Biochemist: The target is UPF0235 protein EPN30_09810 from Actinomycetota, or possibly one domain of it: MLIDIRVLPRSSRNEVLIRNGKLTIAVTSPPEAGKATAAAIEAIAKWLHIGSSRLALVSGKSSRNKRISIPDDLEVRFHQQLLELRDRLGK

The starting binder is a nanobody, numbered sequentially along its chain: QVQLVETGGGLVQAGGSLRLSCATSGFTFSTVIPGWYRQAPGKERELVASISPGGGTIYADSVKGRFTISRDNAKNTISLEMNSLKPDDTAVYYCNIFTLEDLDADNWGQGTQVTVSS

The predicted pose of the binder on its target:
Amino acid sequence: MLIDIRVLPRSSRNEVLIRNGKLTIAVTSPPEAGKATAAAIEAIAKWLHIGSSRLALVSGKSSRNKRISIPDDLEVRFHQQLLELRDRLGK
Amino acid sequence: QVQLVETGGGLVQAGGSLRLSCATSGFTFSTVIPGWYRQAPGKERELVASISPGGGTIYADSVKGRFTISRDNAKNTISLEMNSLKPDDTAVYYCNIFTLEDLDADNWGQGTQVTVSS
Repeated sequence: MLIDIRVLPRSSRNEVLIRNGKLTIAVTSPPEAGKATAAAIEAIAKWLHIGSSRLALVSGKSSRNKRISIPDDLEVRFHQQLLELRDRLGK
Repeated sequence: QVQLVETGGGLVQAGGSLRLSCATSGFTFSTVIPGWYRQAPGKERELVASISPGGGTIYADSVKGRFTISRDNAKNTISLEMNSLKPDDTAVYYCNIFTLEDLDADNWGQGTQVTVSS
């Protein structure tokens, strides 16, 4: 399945959050040479409790707005993690 | 303009059943992750059940095997079938729409009271 993310490079810490209605990956890495993208993929993998090799960048190589492929069998886990994230941050 | 309206609440004896329904409008239903939440007096609101666009379900441990969430995309409705009800299930039940189009959208119904007597 495909998910849309926004990457925020040069952040004060690595963090998965909801910002402006979007799944947002803050990373300390700079944007250059694909560093922020690689860090964002690792952060998503950690957040979903999977190996980063199961994720793929589909589009947005030079954009902060990226589309990521995750395995279809992770749909429930992804939605559970989204719900937990919303409920923790919105409360 | 979005709307959510819960129905089906009421008073029931322990061991009884209720079916809650949530009528929705103003959503693209193929992208929604609807859920039922409940809030008992003096407690925080908690997730009861959620159902993904692909039909995958999440249940609170306290309701597994007793409650069933379903969705009818043609009617834009979400249902919660509640069996083997216990006094601890007494709460206001809220329908919620979580949408992938806007993760900040706060789409809650007004709630329906469920009261389970011993």

Where do they meet?

Structural biologist: Mostly along a target helix running through E75, V76, H79, Q80, L82, L83, R86 and D87. The nanobody's CDR2 covers the E75 end, while CDR3 and framework Y37 meet the other. CDR3 also reaches the target's strand-and-loop segment from I18 to L23. All structures and binding changes here are computed predictions, not measurements.

Biochemist: Would the binder replacement S52T be expected to weaken binding or strengthen it?

Structural biologist: Strengthen it, most likely. This CDR2 position keeps its hydrogen bond to target E75 and its contact with H79, and now also rests against E75 and V76. Threonine's extra methyl plausibly improves the fit, though hydrogen bonds to target R86 also rearrange. This design becomes the running best.

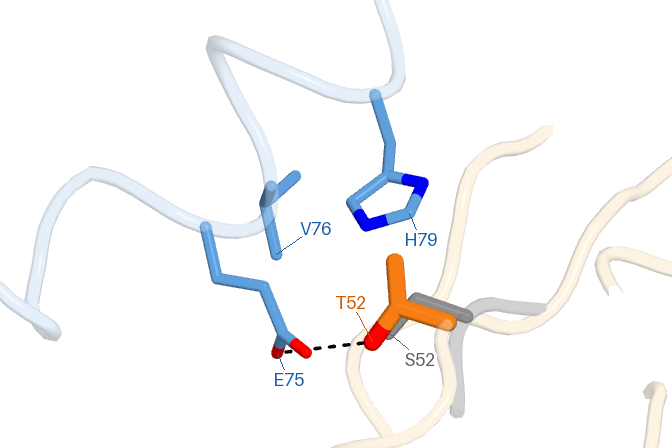
S52T, with the old side chain in gray, the new one in orange and target E75, V76 and H79 in blue. The close-ups each come from a single predicted structure, whose polar contacts are dashed; some don't hold up in repeat predictions, and the text doesn't count them.

Biochemist: Predict the effect of adding G54R on complex formation.

Structural biologist: It is predicted to be essentially unaffected. The CDR2 arginine keeps the backbone hydrogen bond to target E75 and adds a salt bridge to D72. Competition from water may offset that attraction. Glycine stays.

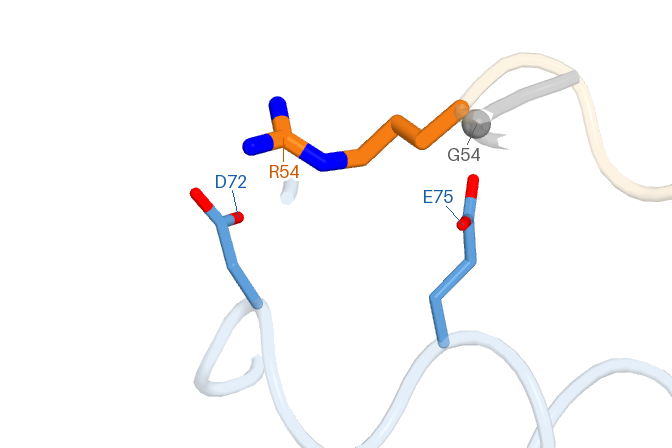
G54R beside target D72 and E75.

Biochemist: Should I expect S50T to boost binding?

Structural biologist: No, expect no real change. Serine and threonine alike only graze target L83 from this CDR2 position, so the methyl seems to have little to press against.

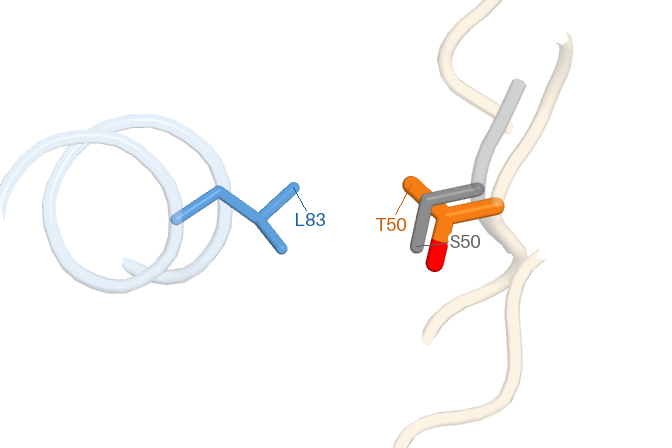
S50T with target L83.

Biochemist: Describe the predicted binding consequence of T52H.

Structural biologist: Decline, and a large one. Histidine still hydrogen-bonds to target E75 and touches H79, but loses V76. Its ring probably fits poorly where the compact threonine nestles.

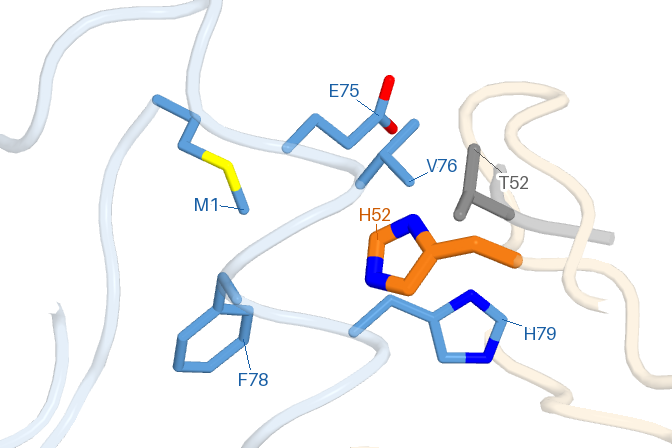
T52H among target residues including E75, V76 and H79.

Biochemist: Would I58Q be predicted to bind more weakly than the running best, or more strongly?

Structural biologist: Far more weakly, most likely. Isoleucine in CDR2 lies against target V76, H79 and Q80, whereas glutamine retains only Q80. A polar amide is presumably a poor cover for that patch.

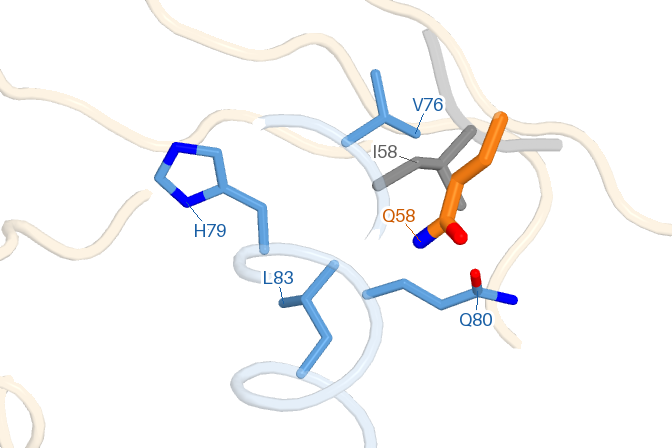
I58Q with target V76, H79, Q80 and L83.

Biochemist: What is the prediction for complex formation with D104G?

Structural biologist: About the same, in the model. The CDR3 aspartate hydrogen-bonds to the backbone of target G21, while glycine merely brushes I18, G21 and R86. That bond looks dispensable, although a new one from binder N96 to target R86 may compensate.

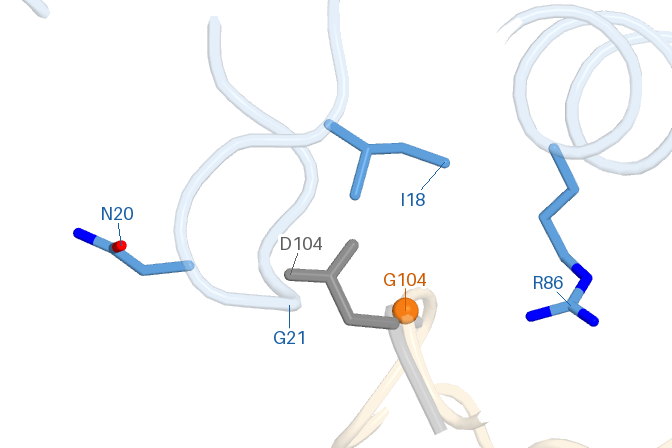
D104G near target I18, N20, G21 and R86.

Biochemist: Should I expect a boost from D104S?

Structural biologist: No, expect similar binding. Serine preserves the hydrogen bond to target G21, suggesting that a negative charge is unnecessary here.

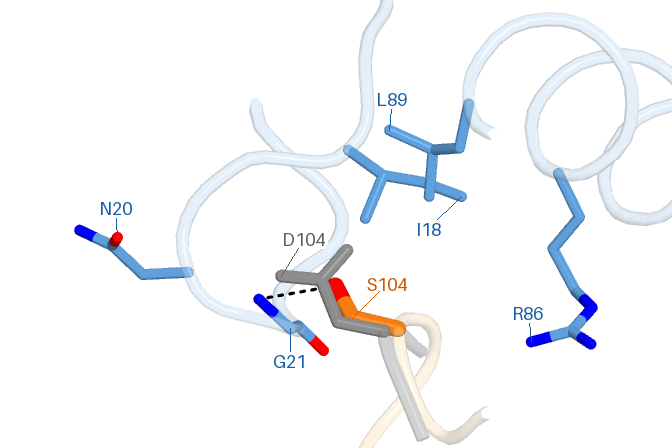
D104S near target residues including N20 and G21.

Biochemist: What is the modelled effect of G54K on binding?

Structural biologist: None. Like arginine, lysine forms a salt bridge with target D72 and keeps the backbone bond to E75, with no evident benefit.

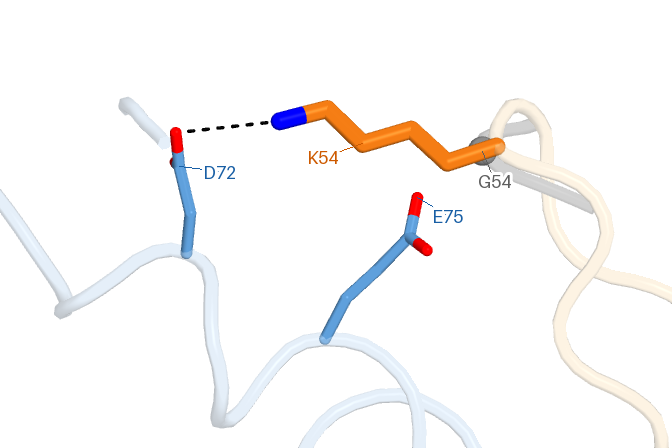
G54K beside target D72 and E75.

Biochemist: Would you expect G54N to bind more weakly or more strongly?

Structural biologist: Probably neither; the prediction is roughly equal. Asparagine adds a side-chain hydrogen bond to target E75. The backbone bond, shared by every residue tried here, may be all this position needs to supply.

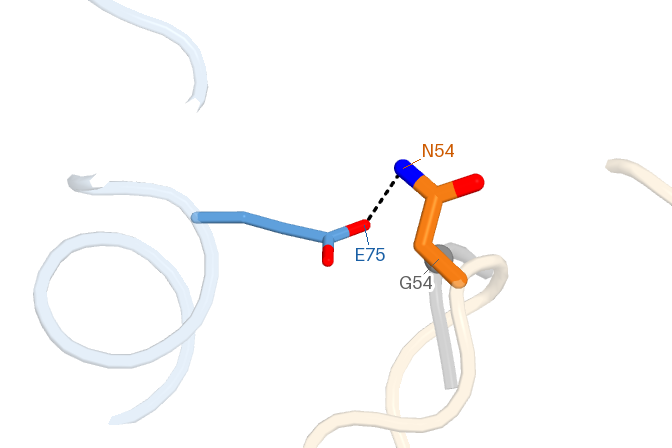
G54N with target E75.

Biochemist: Predict how D102N affects complex formation.

Structural biologist: It is predicted to make little difference. This CDR3 residue only skims target G21, whether acid or amide, so there is no direct charge pairing to lose.

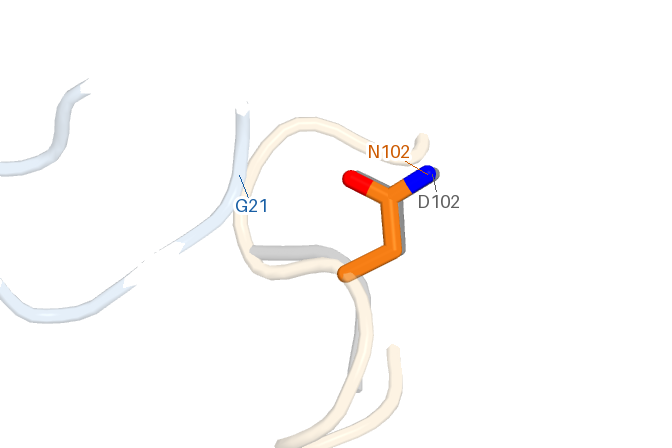
D102N near target G21.

Biochemist: Is D102E likely to boost binding?

Structural biologist: No, expect no change. The longer acid still has only glancing contact with target G21. The running best still carries S52T alone.

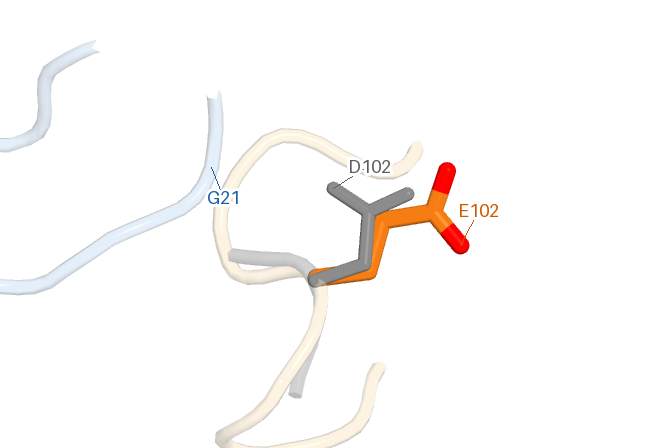
D102E near target G21.

Biochemist: Give me a verdict on the predicted binding consequence of F98M.

Structural biologist: Improvement. In the running best, this CDR3 phenylalanine lies against target L83 and R86, and methionine reaches L82 as well. Its flexible, nonpolar chain may follow the helix surface better than a rigid ring. Binder I33 also gains contact with target L83, and binder Y37 hydrogen-bonds to target R86 and D87. In exchange, the CDR3 backbone loses its bonds to R86, and binder I58 leaves target H79. The running best is now S52T+F98M.

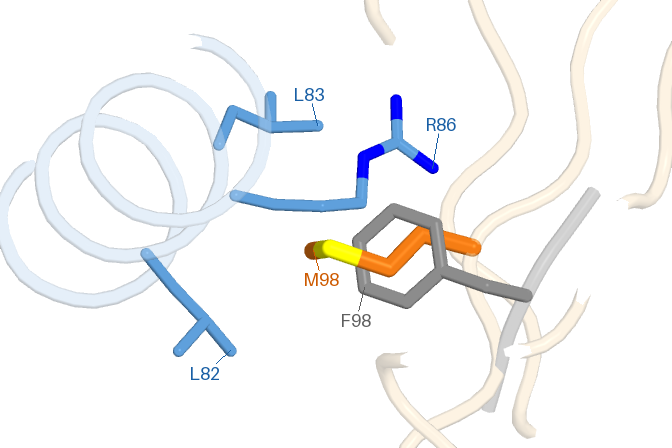
F98M against target L82, L83 and R86.

Biochemist: Would adding L100N make predicted binding weaker or stronger?

Structural biologist: Weaker, most likely. The CDR3 leucine lightly touches target G21 and L82, while asparagine makes no lasting contact. Even marginal nonpolar cover may be useful here.

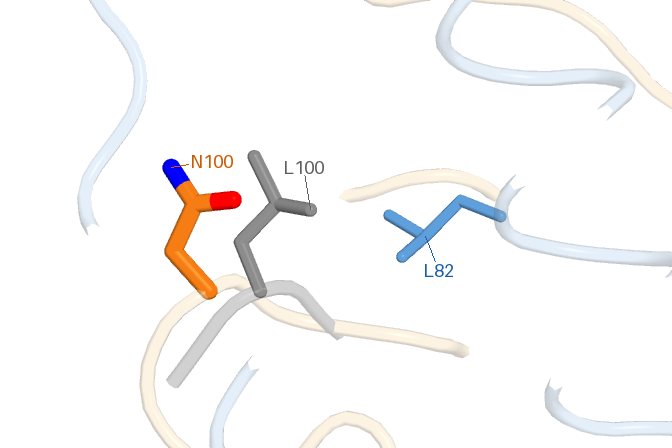
L100N with target L82.

Biochemist: Predict the outcome of I97N for complex formation.

Structural biologist: It is predicted to be strongly disfavoured. Either residue at this CDR3 position scarcely reaches target R86, so direct contacts don't explain it. However, binder Y37 loses its hold on target D87, and binder P53 on target H79. Isoleucine may support the nanobody's own structure.

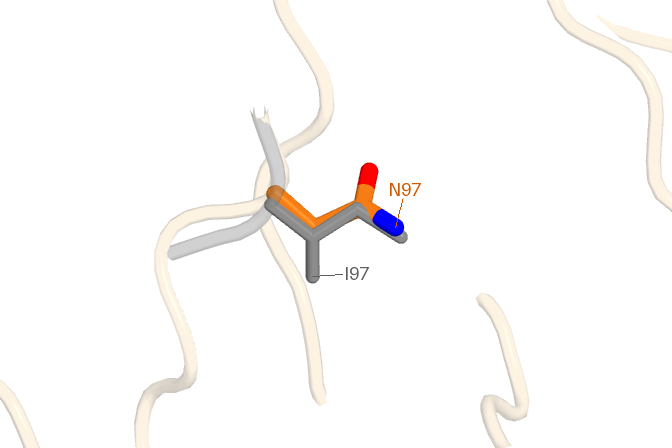
I97N, with no target residue close enough to be drawn.

Biochemist: Should I expect I58F to boost binding?

Structural biologist: No, expect a decline. Phenylalanine keeps target Q80 but loses V76, as glutamine does. Being hydrophobic is apparently insufficient, and isoleucine's branched shape probably matters.

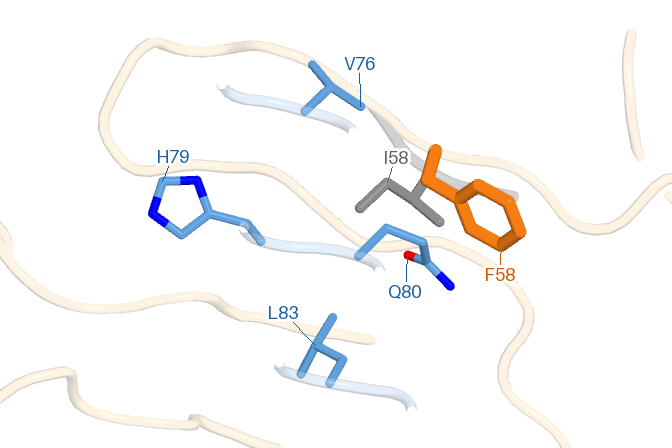
I58F with target V76, H79, Q80 and L83.

Biochemist: Sum up the computed binding effect of D102S.

Structural biologist: Decline. Serine grazes target G21 just as aspartate does, and the contacts offer no explanation. The tolerated asparagine and glutamate belong to designs without F98M, so the comparison is imperfect.

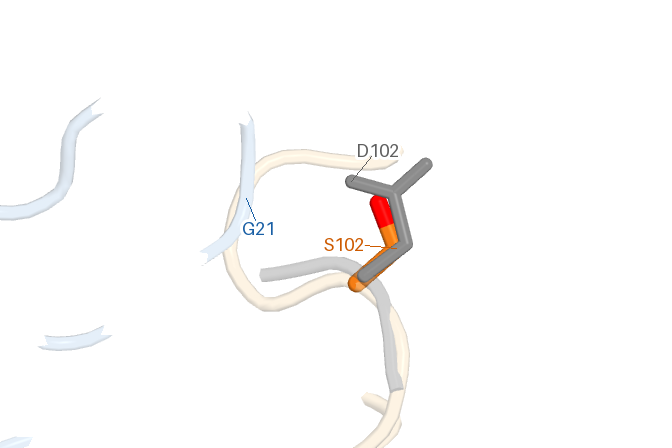
D102S near target G21.

Biochemist: Is T52N predicted to bind more weakly than the running best, or more strongly?

Structural biologist: More weakly, most likely. Asparagine hydrogen-bonds to target H79 but gives up E75 and V76, and binder P53 slips off H79. As with histidine, losing the close fit against V76 may be the cost.

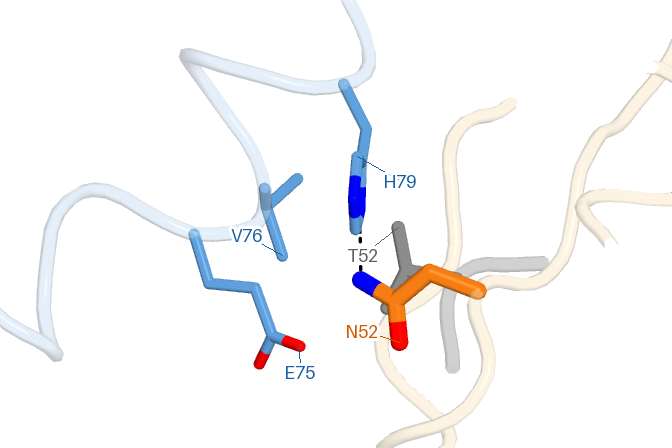
T52N with target E75, V76 and H79.

Biochemist: What do you predict for complex formation with L100T?

Structural biologist: It is predicted to be disfavoured. Threonine loses leucine's light contacts with target G21 and L82. That echoes asparagine and suggests that smaller, polar residues suit this position poorly.

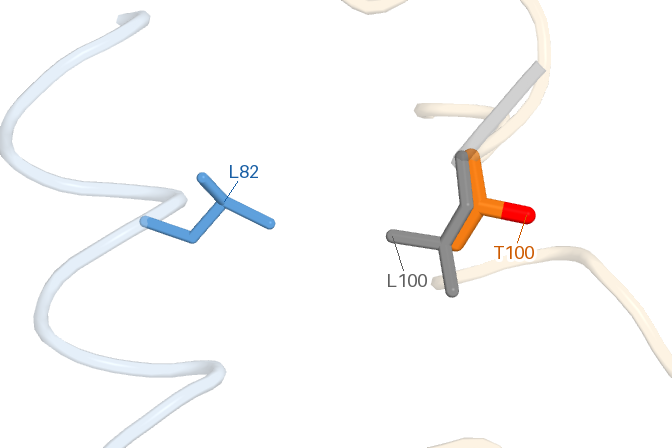
L100T with target L82.

Biochemist: Should I expect stronger binding from L103Y?

Structural biologist: No, expect a steep decline. The CDR3 leucine sits among target I18, G21, K22, L23 and L82, with a backbone-to-backbone hydrogen bond to G21. Tyrosine keeps all of these, so they don't explain the drop, though binder I33 loses target L83. The larger ring may crowd the site or bury its hydroxyl unfavourably.

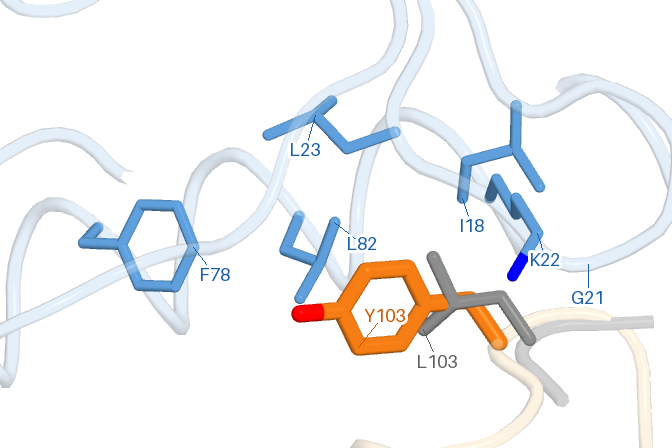
L103Y among target I18, G21, K22, L23, F78 and L82.

Biochemist: Which design is best overall?

Structural biologist: S52T+F98M, which has a confidently modelled interface and is predicted to bind far better than the start: QVQLVETGGGLVQAGGSLRLSCATSGFTFSTVIPGWYRQAPGKERELVASITPGGGTIYADSVKGRFTISRDNAKNTISLEMNSLKPDDTAVYYCNIMTLEDLDADNWGQGTQVTVSS

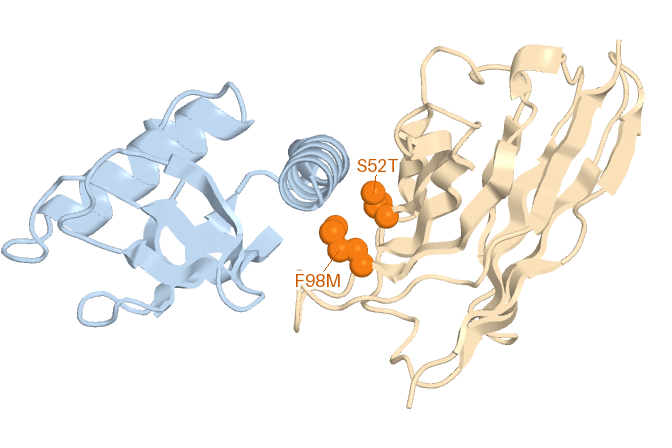
The whole complex, with the target in pale blue, the binder in pale orange and the S52T and F98M side chains as orange spheres.

Biochemist: So what does this target want from a binder?

Structural biologist: The predictions favour closely fitting, mostly nonpolar side chains of modest size. In CDR2, that means threonine at 52, hydrogen-bonding to target E75 while touching V76 and H79, and isoleucine at 58, against target V76 and Q80. In CDR3, it means flexible methionine at 98, across target L82, L83 and R86, and leucine at 103, between the target's strands and helix. Binder I33, Y37, P53 and N96 supply further contacts, though no replacement tests them.

The predictions also favour keeping binder I97 and L100 hydrophobic, despite their scant contact with the target. They argue against rings at binder positions 52, 58 and 103, amides at 52 and 58, and serine at 102. Extra salt bridges or hydrogen bonds from binder position 54 bring no predicted gain, and 50 and 104 tolerate the small residues tried.